# Fitting an antibody to a bacterial HNH endonuclease

A site that mixes oily and polar surface poses two problems at once. A binder must cover the hydrophobic side chains closely, and it must offer partners to the polar groups from which it displaces water. The site considered here, on a bacterial HNH endonuclease, combines helical isoleucine, valine and leucine side chains with charged residues and exposed loop backbone.

The target sequence, possibly one domain of the protein: MRTKNAKAISAAEGRYLAMVKRMPCAVCSKPATEAEPSEAHHIEQGLHFTAIPLCDDCHRGSFNGIHGQRRIWSVLKKTELSCLNETIRALQS

The starting antibody Fv: VH: QVQLVQSGAEVKKPGASVKVSCKASGYTSDSEFIHWVRQAPGQGLEWMGWIYVLQGITNYAQKVQGRVTMTADTSTSTAYMDLRSLRSDDTAVYYCARMNLNFRIDVWGQGTTVTVSS VL: DIVMTQTPLSLSVTPGQPASISCKSSQSLLDSDGKSYLYWYLQKPGQPPQLLIYEASKRASGVPDRFSGSGSGTDFTLKISRVEAEDVGIYYCMQGLEIPYTFGQGTKVEIK

Co-folded model of the target and the binder:
């Protein structure tokens, strides 16, 4: 018997998500800490290499969050793709 | 309590530059915008631009675009406004002001008088 | 640029009497979040501006309840229910919907 397996993430995907959670918010640059890590927001659900680091306000805040009014995203000229590009570039250094 | 303390008064000749500093104290977050607003003698308030401190991202009013540079040094909690190619109509009191991520400008510096005269 | 127009430009008020200042914007300040990005500031003589009202009608911390803001879209009003000597200065409306942020011309309030 195999219990129905939720889609498993690869070791490489798991390492990427772990790195993302330690990075500053891609929108506002709020530092990540062990007490307050960044949240991994998937641009495309199920595609783990599309995850970007967001603080709780830029992720889920009603005023600033990607799932809310996106005020800070607009003011700072951020898009999900620009944030992903910056995330990948930061990991290359 | 957040306080903004600005550098002292300046007297300049036309064509010179001025750099005004704005030091923040009593606040622990760098997630803020610093606005620069000026007020010519006997006149109203004029927005010059802002800087988002953590990223150094700036936007300038068109009237001063090309002549102004706004910077921030997070290690000293100090923002700067550098205005170049000064003209007599740049004579004003220059204010810095803090805006948090709720988009309220709620703390103002004391102002810096810049006088431009030949 | 959004033009902000205040009326009157000057107001002389007997102490204890109400005052009302109008501010009109050249375009709506109402954003998709249901908020109007209209602010009121008081600049007392020799001082920097201080925030009185944000989101058209919400008082900033420490502002007495004799100050009230109202309006939506393009037409806004600041009311002082009973003017006191400490209320003397120049009142500015400001829009914070889009850059450049712009101010009204100011309304000078004096005690008669």
């Amino acid at each position: 018997m195999r219990t129905k397996n939720a889609k498993a993430i690869s070791a490489a995907e798991g390492r990427y998500l772990a790195m993302v959670k330690r990075m500053p918010c891609a929108v506002c640059s709020k530092p990540a800490t062990e007490a307050e890590p960044s949240e991994a927001h998937h641009i495309e659900q199920g595609l783990h290499f599309t995850a970007i680091p967001l603080c709780d306000d830029c992720h889920r805040g009603s005023f600033n969050g990607i799932h809310g009014q996106r005020r800070i995203w607009s003011v700072l000229k951020k898009t999900e793709l620009s944030c992903l590009n910056e995330t990948i570039r930061a990991l290359q250094s | 309590q957040v306080q903004l303390v600005q550098s002292g008064a300046e007297v300049k000749k036309p064509g010179a530059s001025v750099k005004v500093s704005c030091k923040a104290s009593g606040y622990t977050s760098d997630s803020e915008f610093i606005h620069w607003v000026r007020q010519a003698p006997g006149q109203g308030l004029e927005w010059m631009g802002w800087i988002y401190v953590l990223q150094g991202i700036t936007n300038y009013a068109q009237k001063v675009q090309g002549r102004v540079t706004m910077t921030a040094d997070t290690s000293t909690s100090t923002a700067y406004m550098d205005l170049r190619s000064l003209r007599s109509d740049d004579t004003a009191v220059y204010y810095c002001a803090r805006m948090n991520l709720n988009f309220r400008i709620d703390v103002w510096g004391q102002g810096t008088t810049v006088t431009v005269s030949s | 640029d959004i033009v902000m127009t205040q009326t009157p430009l000057s107001l002389s008020v007997t102490p204890g009497q109400p005052a009302s200042i109008s501010c009109k914007s050249s375009q709506s300040l109402l954003d998709s979040d249901g908020k109007s990005y209209l602010y009121w500031y008081l600049q007392k003589p020799g001082q920097p501006p201080q925030l009185l009202i944000y989101e058209a009608s919400k008082r900033a911390s420490g502002v007495p309840d004799r100050f009230s803001g109202s309006g939506s879209g393009t037409d806004f009003t600041l009311k002082i229910s009973r003017v006191e000597a400490e209320d003397v200065g120049i009142y500015y409306c400001m829009q914070g919907l889009e850059i450049p942020y712009t101010f009204g011309q100011g309304t000078k309030v004096e005690i008669k």

Numbering is sequential along each chain. All structures and binding outcomes described here come from a prediction model, and none from a laboratory measurement.

Target I72, V75 and L76 form the hydrophobic patch, flanked by the V27 to K30 loop and by F63, N64, Q69 and R71. Each design is made from, and compared with, the best design so far.

## 1. Heavy-chain F33L + L54W

Heavy-chain F33L + L54W is predicted to impair binding. In the starting antibody, heavy-chain F33 covers target I72, V75 and L76, while heavy-chain L54 rests against target S29. The variant has no reliable modelled pose. Leucine may cover the patch less fully, or tryptophan may crowd the loop, but the two effects cannot be separated. The starting design stays.

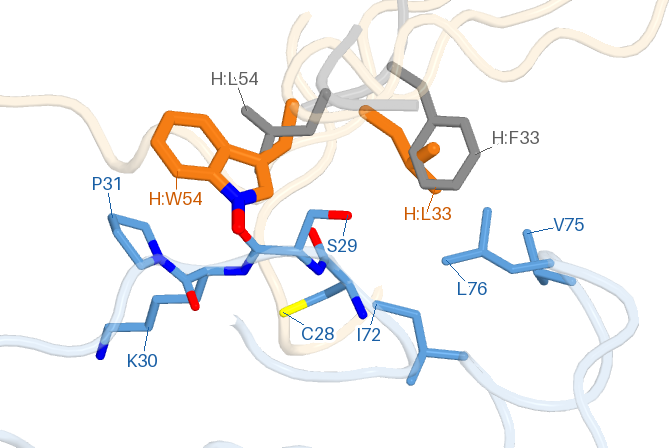
Heavy-chain F33L + L54W near target S29, I72, V75 and L76, with old side chains gray, new ones orange and target residues blue. Dashes in these pictures mark polar contacts in a single prediction; the text goes by what most predictions agree on, which may be fewer bonds.

## 2. Heavy-chain L101M

With heavy-chain L101M, the antibody is more likely to bind, by the model. Both residues make a backbone hydrogen bond to target N64, but methionine also reaches target I72. Its longer, unbranched side chain probably extends to hydrophobic surface that leucine misses. The substitution is carried forward.

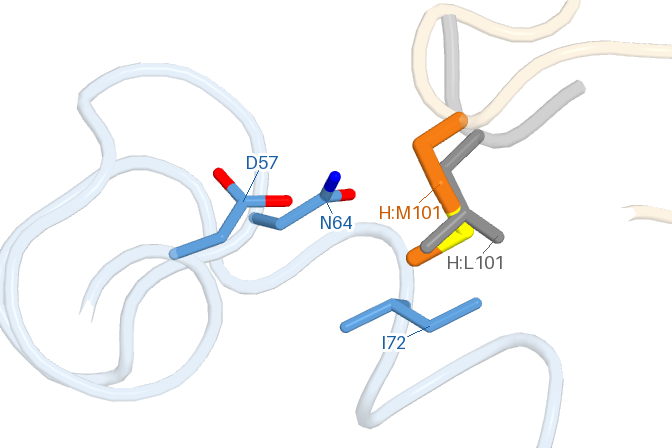
Heavy-chain L101M beside target D57, N64 and I72.

## 3. Heavy-chain Q55F

Heavy-chain Q55F brings a large predicted loss. Glutamine hydrogen-bonds to target S29 and the backbone of target V27, whereas the phenylalanine variant cannot be placed with confidence. A phenyl ring cannot supply these bonds, which suggests that this loop needs a polar partner. Glutamine remains.

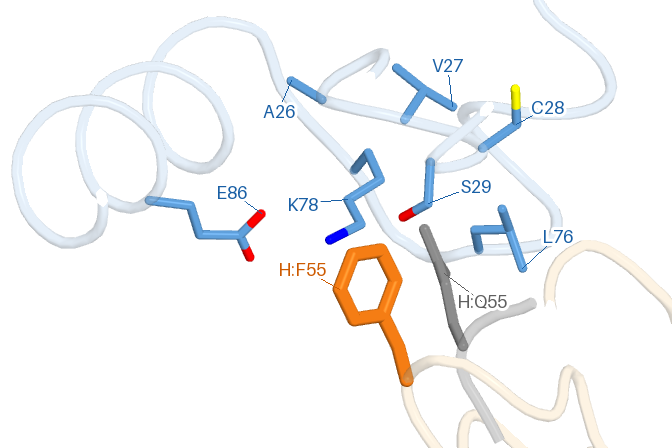
Heavy-chain Q55F with target V27, C28 and S29.

## 4. Heavy-chain Y52M + F103V

Heavy-chain Y52M + F103V is predicted to be severely damaging. Heavy-chain Y52 lies against target C28 and L76 and hydrogen-bonds to the C28 backbone, while heavy-chain F103 touches target F63, R71, I72 and V75. No dependable complex emerges after the change. Removing two broad rings plausibly leaves gaps, although either substitution could be responsible. Neither is kept.

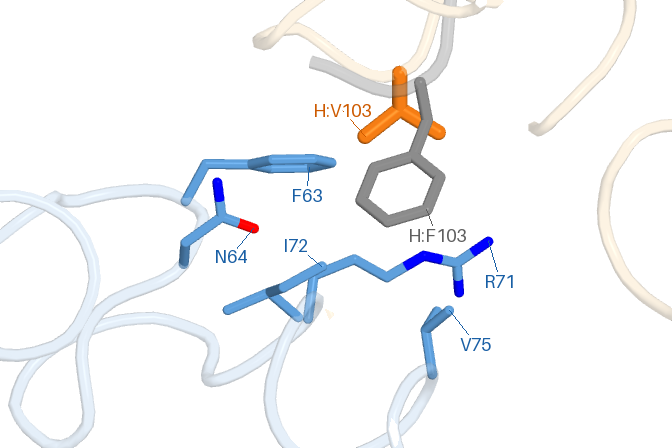
Heavy-chain F103V laid onto the earlier pose, among target F63, N64, R71, I72 and V75.

## 5. Heavy-chain F33Y + I57W

The design carrying heavy-chain F33Y + I57W is far less likely to bind, by the model, and is dropped. Beforehand, heavy-chain F33 sits on the hydrophobic patch and heavy-chain I57 only grazes target L76. The new arrangement is uncertain. Tyrosine might bury a hydroxyl without a partner, or tryptophan might be too bulky for the rim.

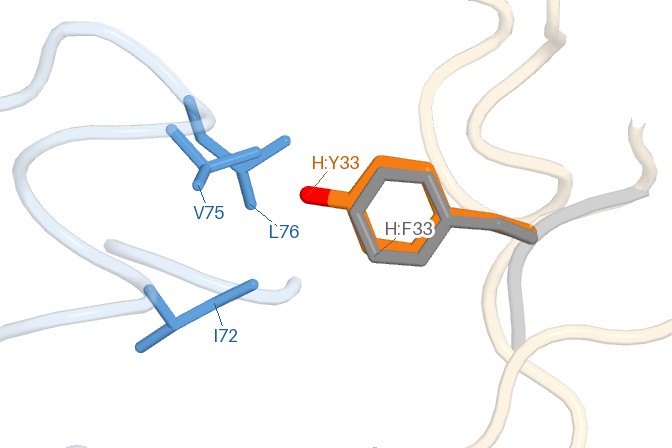
Heavy-chain F33Y overlaid on the earlier pose, facing target I72, V75 and L76.

## 6. Heavy-chain F103W + light-chain I99P

A large predicted gain follows heavy-chain F103W + light-chain I99P. Tryptophan preserves the contacts with target F63, R71, I72 and V75, and adds both packing and a hydrogen bond with target N64. An indole offers a wide hydrophobic face and an NH donor, which seems well suited to a boundary between oily and polar surface.

Light-chain position 99 makes no consistent target contact as either residue, although proline could influence the shape of CDR-L3. This comparison cannot divide the credit, and both substitutions are carried forward.

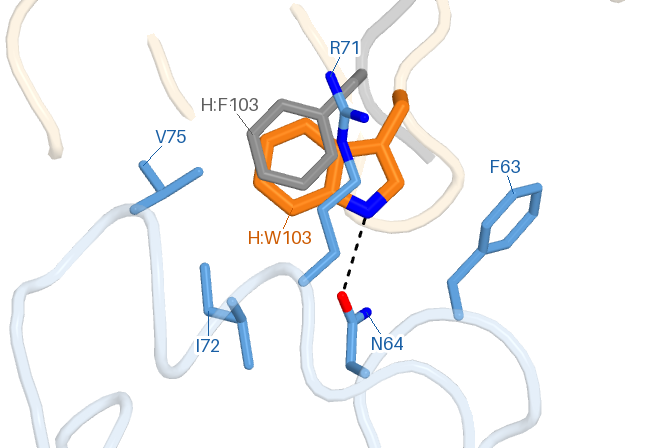
Heavy-chain F103W among target F63, N64, R71, I72 and V75.

## 7. Heavy-chain Y52R + light-chain Y101V

Heavy-chain Y52R + light-chain Y101V is predicted to impair binding greatly. The heavy-chain tyrosine lies on target C28 and L76, and the light-chain one just brushes target R71. The model finds no convincing pose for the variant, which is discarded. As in design 4, losing the ring at heavy-chain position 52 is a possible cause, here with a charge introduced beside nonpolar surface, but the second substitution again clouds the inference.

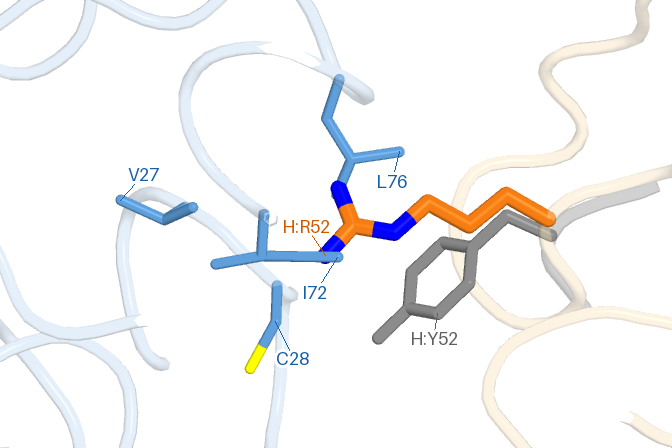
Heavy-chain Y52R placed on the earlier pose, near target V27, C28, I72 and L76.

## 8. Heavy-chain F33G

On its own, heavy-chain F33G causes a large predicted loss. Glycine removes the whole side chain that covers target I72, V75 and L76, and the binding geometry becomes uncertain. This single change shows that the model depends on the phenylalanine, probably for hydrophobic coverage, though glycine may also loosen CDR-H1. Phenylalanine is retained.

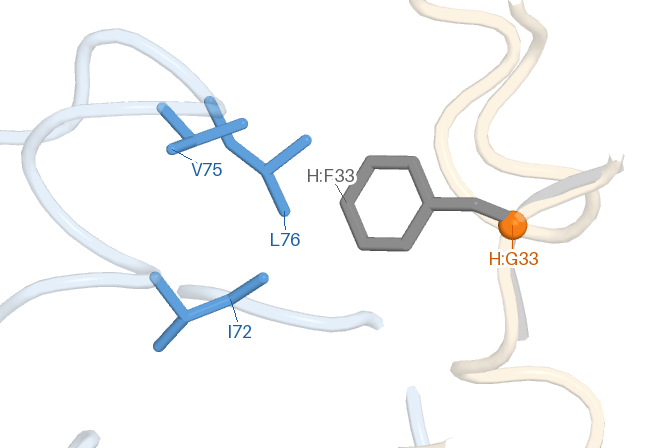
Heavy-chain F33G superimposed on the earlier pose, with target I72, V75 and L76.

## 9. Heavy-chain M101L + light-chain G96S

Heavy-chain M101L + light-chain G96S makes binding less likely, by the model. Leucine keeps the backbone hydrogen bond to target N64 but gives up target I72, consistent with design 2. Light-chain S96 retains glycine's backbone bond to target R71, yet neighboring light-chain L97 loses its own. Serine may therefore disturb the loop and add to the cost of removing methionine. The pair is not adopted.

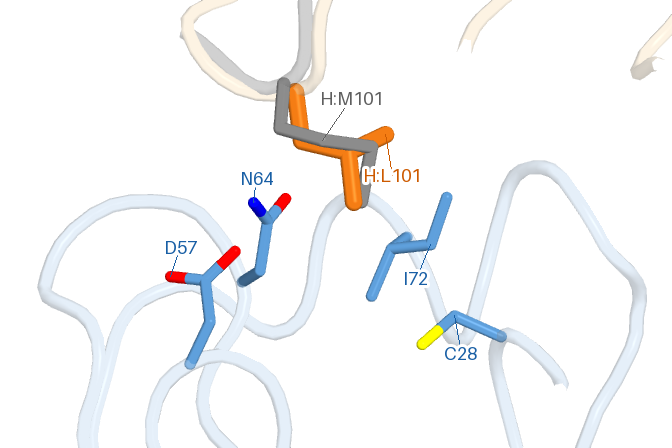
Heavy-chain M101L near target C28, D57, N64 and I72.

## 10. Heavy-chain F33I + W50F

Together, heavy-chain F33I + W50F are predicted to be very damaging. Both original rings touch target V75, and heavy-chain F33 also meets target I72 and L76. The replacements are hydrophobic but smaller, and yield no trustworthy pose. Size and shape thus appear to matter as well as oiliness, at one position or both. The original rings stay.

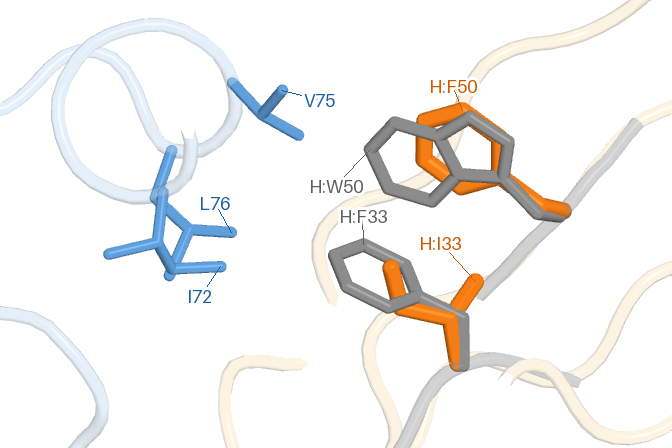
Heavy-chain F33I + W50F laid onto the earlier pose, beside target I72, V75 and L76.

## 11. Heavy-chain W103F

The reversal heavy-chain W103F is predicted to impair binding. Phenylalanine still touches target F63, R71, I72 and V75, but the packing and hydrogen bond with target N64 disappear, as does the contact between light-chain K35 and target F63.

Because light-chain P99 is still present, this comparison isolates a predicted benefit of tryptophan, which is kept. The loss is less pronounced than the gain in design 6, so a contribution from proline remains possible.

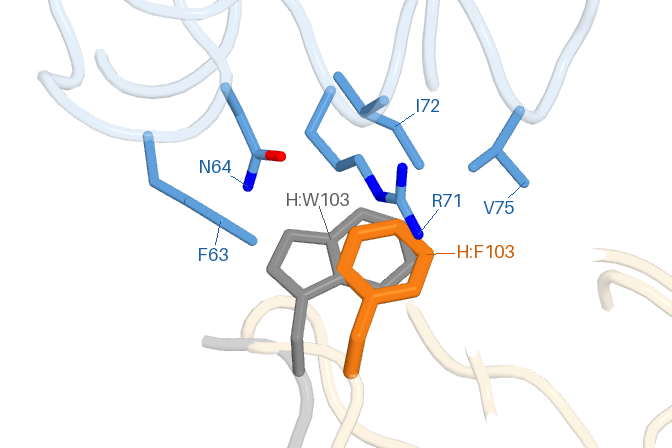
Heavy-chain W103F with target F63, N64, R71, I72 and V75.

## 12. Heavy-chain Q55D + light-chain K35N

Heavy-chain Q55D + light-chain K35N is predicted to be tolerated, with little net change. Aspartate holds the hydrogen bond to target S29 but loses the one to the V27 backbone, and asparagine lacks lysine's contact with target F63. Elsewhere, heavy-chain I57 settles against target L76, while light-chain D31 touches target Q69 and takes over from light-chain S32 as its hydrogen-bond partner. These shifts may offset one another. The best design so far is unchanged.

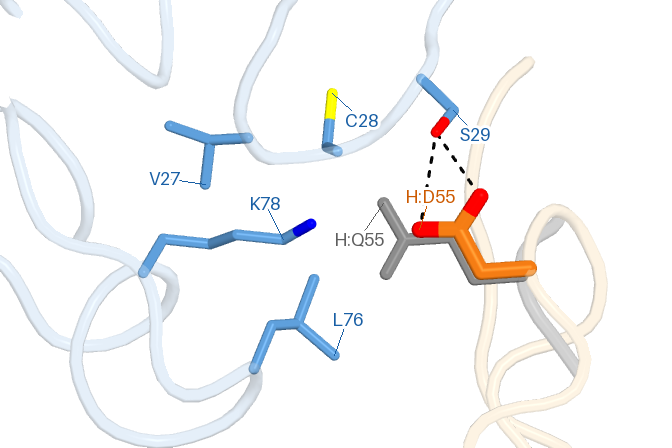
Heavy-chain Q55D near target V27, C28, S29 and K78.

## 13. Light-chain S32R + Y101H

Predicted binding stays about level with light-chain S32R + Y101H. Serine's hydrogen bond to target Q69 gives way to a glancing contact from arginine, and histidine loses tyrosine's faint contact with target R71. These peripheral interactions seem to contribute little. Neither substitution is carried forward.

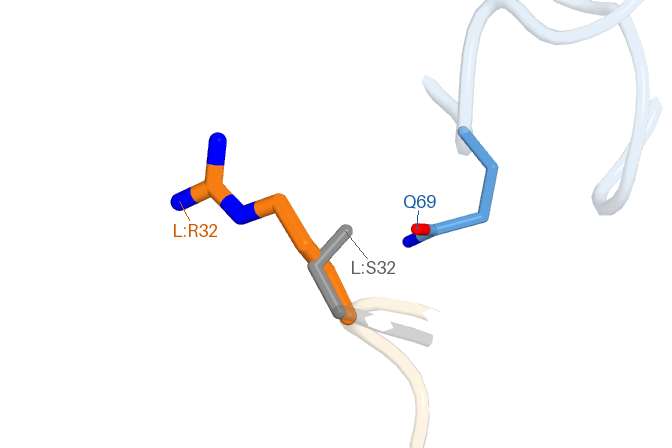
Light-chain S32R beside target Q69.

## 14. Heavy-chain S31R + Y52F

Heavy-chain S31R + Y52F is predicted to be advantageous. Whereas serine hardly reaches target K30, arginine lies along target C28, K30 and D57 and forms a salt bridge with D57. Phenylalanine gives up tyrosine's hydrogen bond but still rests on target C28 and L76. It also gains target I72, which heavy-chain F33 no longer touches. Heavy-chain L54 and Q55 add contacts along the target loop.

The salt bridge is a plausible source of the gain, but neither substitution is tested alone. The tyrosine hydroxyl does appear dispensable in this setting. Both changes are kept.

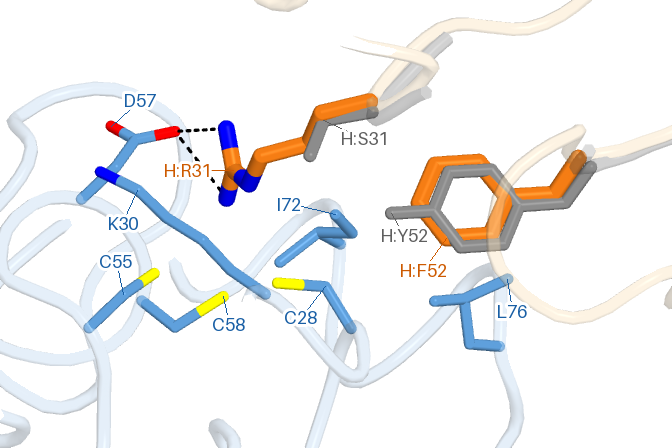
Heavy-chain S31R + Y52F with target C28, K30, D57, I72 and L76.

## 15. Heavy-chain Q55R + light-chain L97F

With heavy-chain Q55R + light-chain L97F, binding is about as likely as before, by the model. Arginine preserves glutamine's contacts and adds a hydrogen bond to the target A26 backbone and a salt bridge with target E86, but it approaches the like charge of target K78. The light-chain substitution loses a backbone bond to target R71, while light-chain D33 gains one to target Q69. Gains and penalties may cancel, and the pair is not kept.

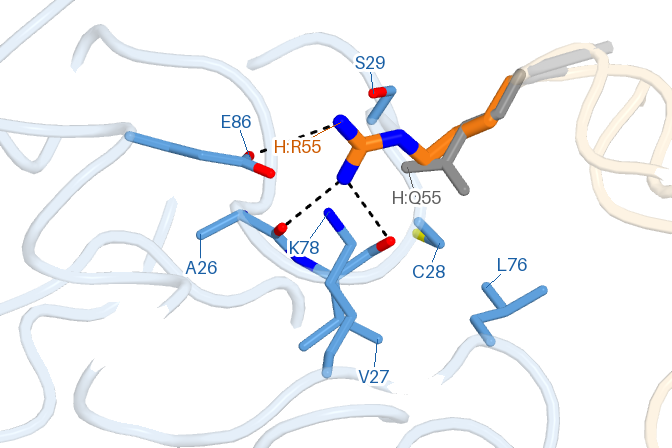
Heavy-chain Q55R among target A26, V27, S29, K78 and E86.

## What the target asks of a binder

The best design overall is design 14, carrying heavy-chain S31R + Y52F + L101M + F103W and light-chain I99P. Its interface is modelled with confidence, and it is predicted to bind far better than the starting antibody.

Its sequence: VH: QVQLVQSGAEVKKPGASVKVSCKASGYTSDREFIHWVRQAPGQGLEWMGWIFVLQGITNYAQKVQGRVTMTADTSTSTAYMDLRSLRSDDTAVYYCARMNMNWRIDVWGQGTTVTVSS VL: DIVMTQTPLSLSVTPGQPASISCKSSQSLLDSDGKSYLYWYLQKPGQPPQLLIYEASKRASGVPDRFSGSGSGTDFTLKISRVEAEDVGIYYCMQGLEPPYTFGQGTKVEIK

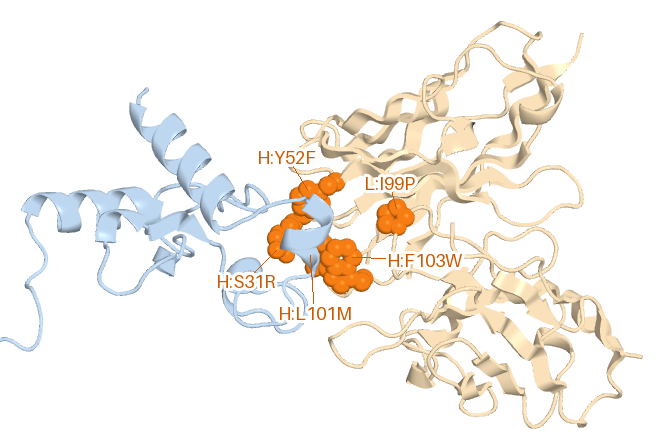
The final complex, with the target pale blue, the antibody pale orange and side chains that differ from the start as orange spheres.

The predictions favor an aromatic core of heavy-chain F33, W50, F52 and W103 over target I72, V75 and L76. The evidence is direct for heavy-chain F33 and for W103, which also hydrogen-bonds to target N64, and comes from paired substitutions for the other two. Beside this core, flexible heavy-chain M101 is preferred to leucine, apparently because it reaches target I72.

Around the core, the favored design pairs heavy-chain R31 with target D57. Heavy-chain position 55 appears to need a polar side chain that bonds to target S29, with either charge tolerated in the combinations tried. Target R71 is held by a salt bridge from light-chain D31 and by the backbone of light-chain G96 and L97, while light-chain positions 32 and 35 seem more forgiving.

The predictions argue against shrinking the core rings or putting a nonpolar ring at heavy-chain position 55. They also suggest weighing any new salt bridge against nearby like charges and contacts lost elsewhere.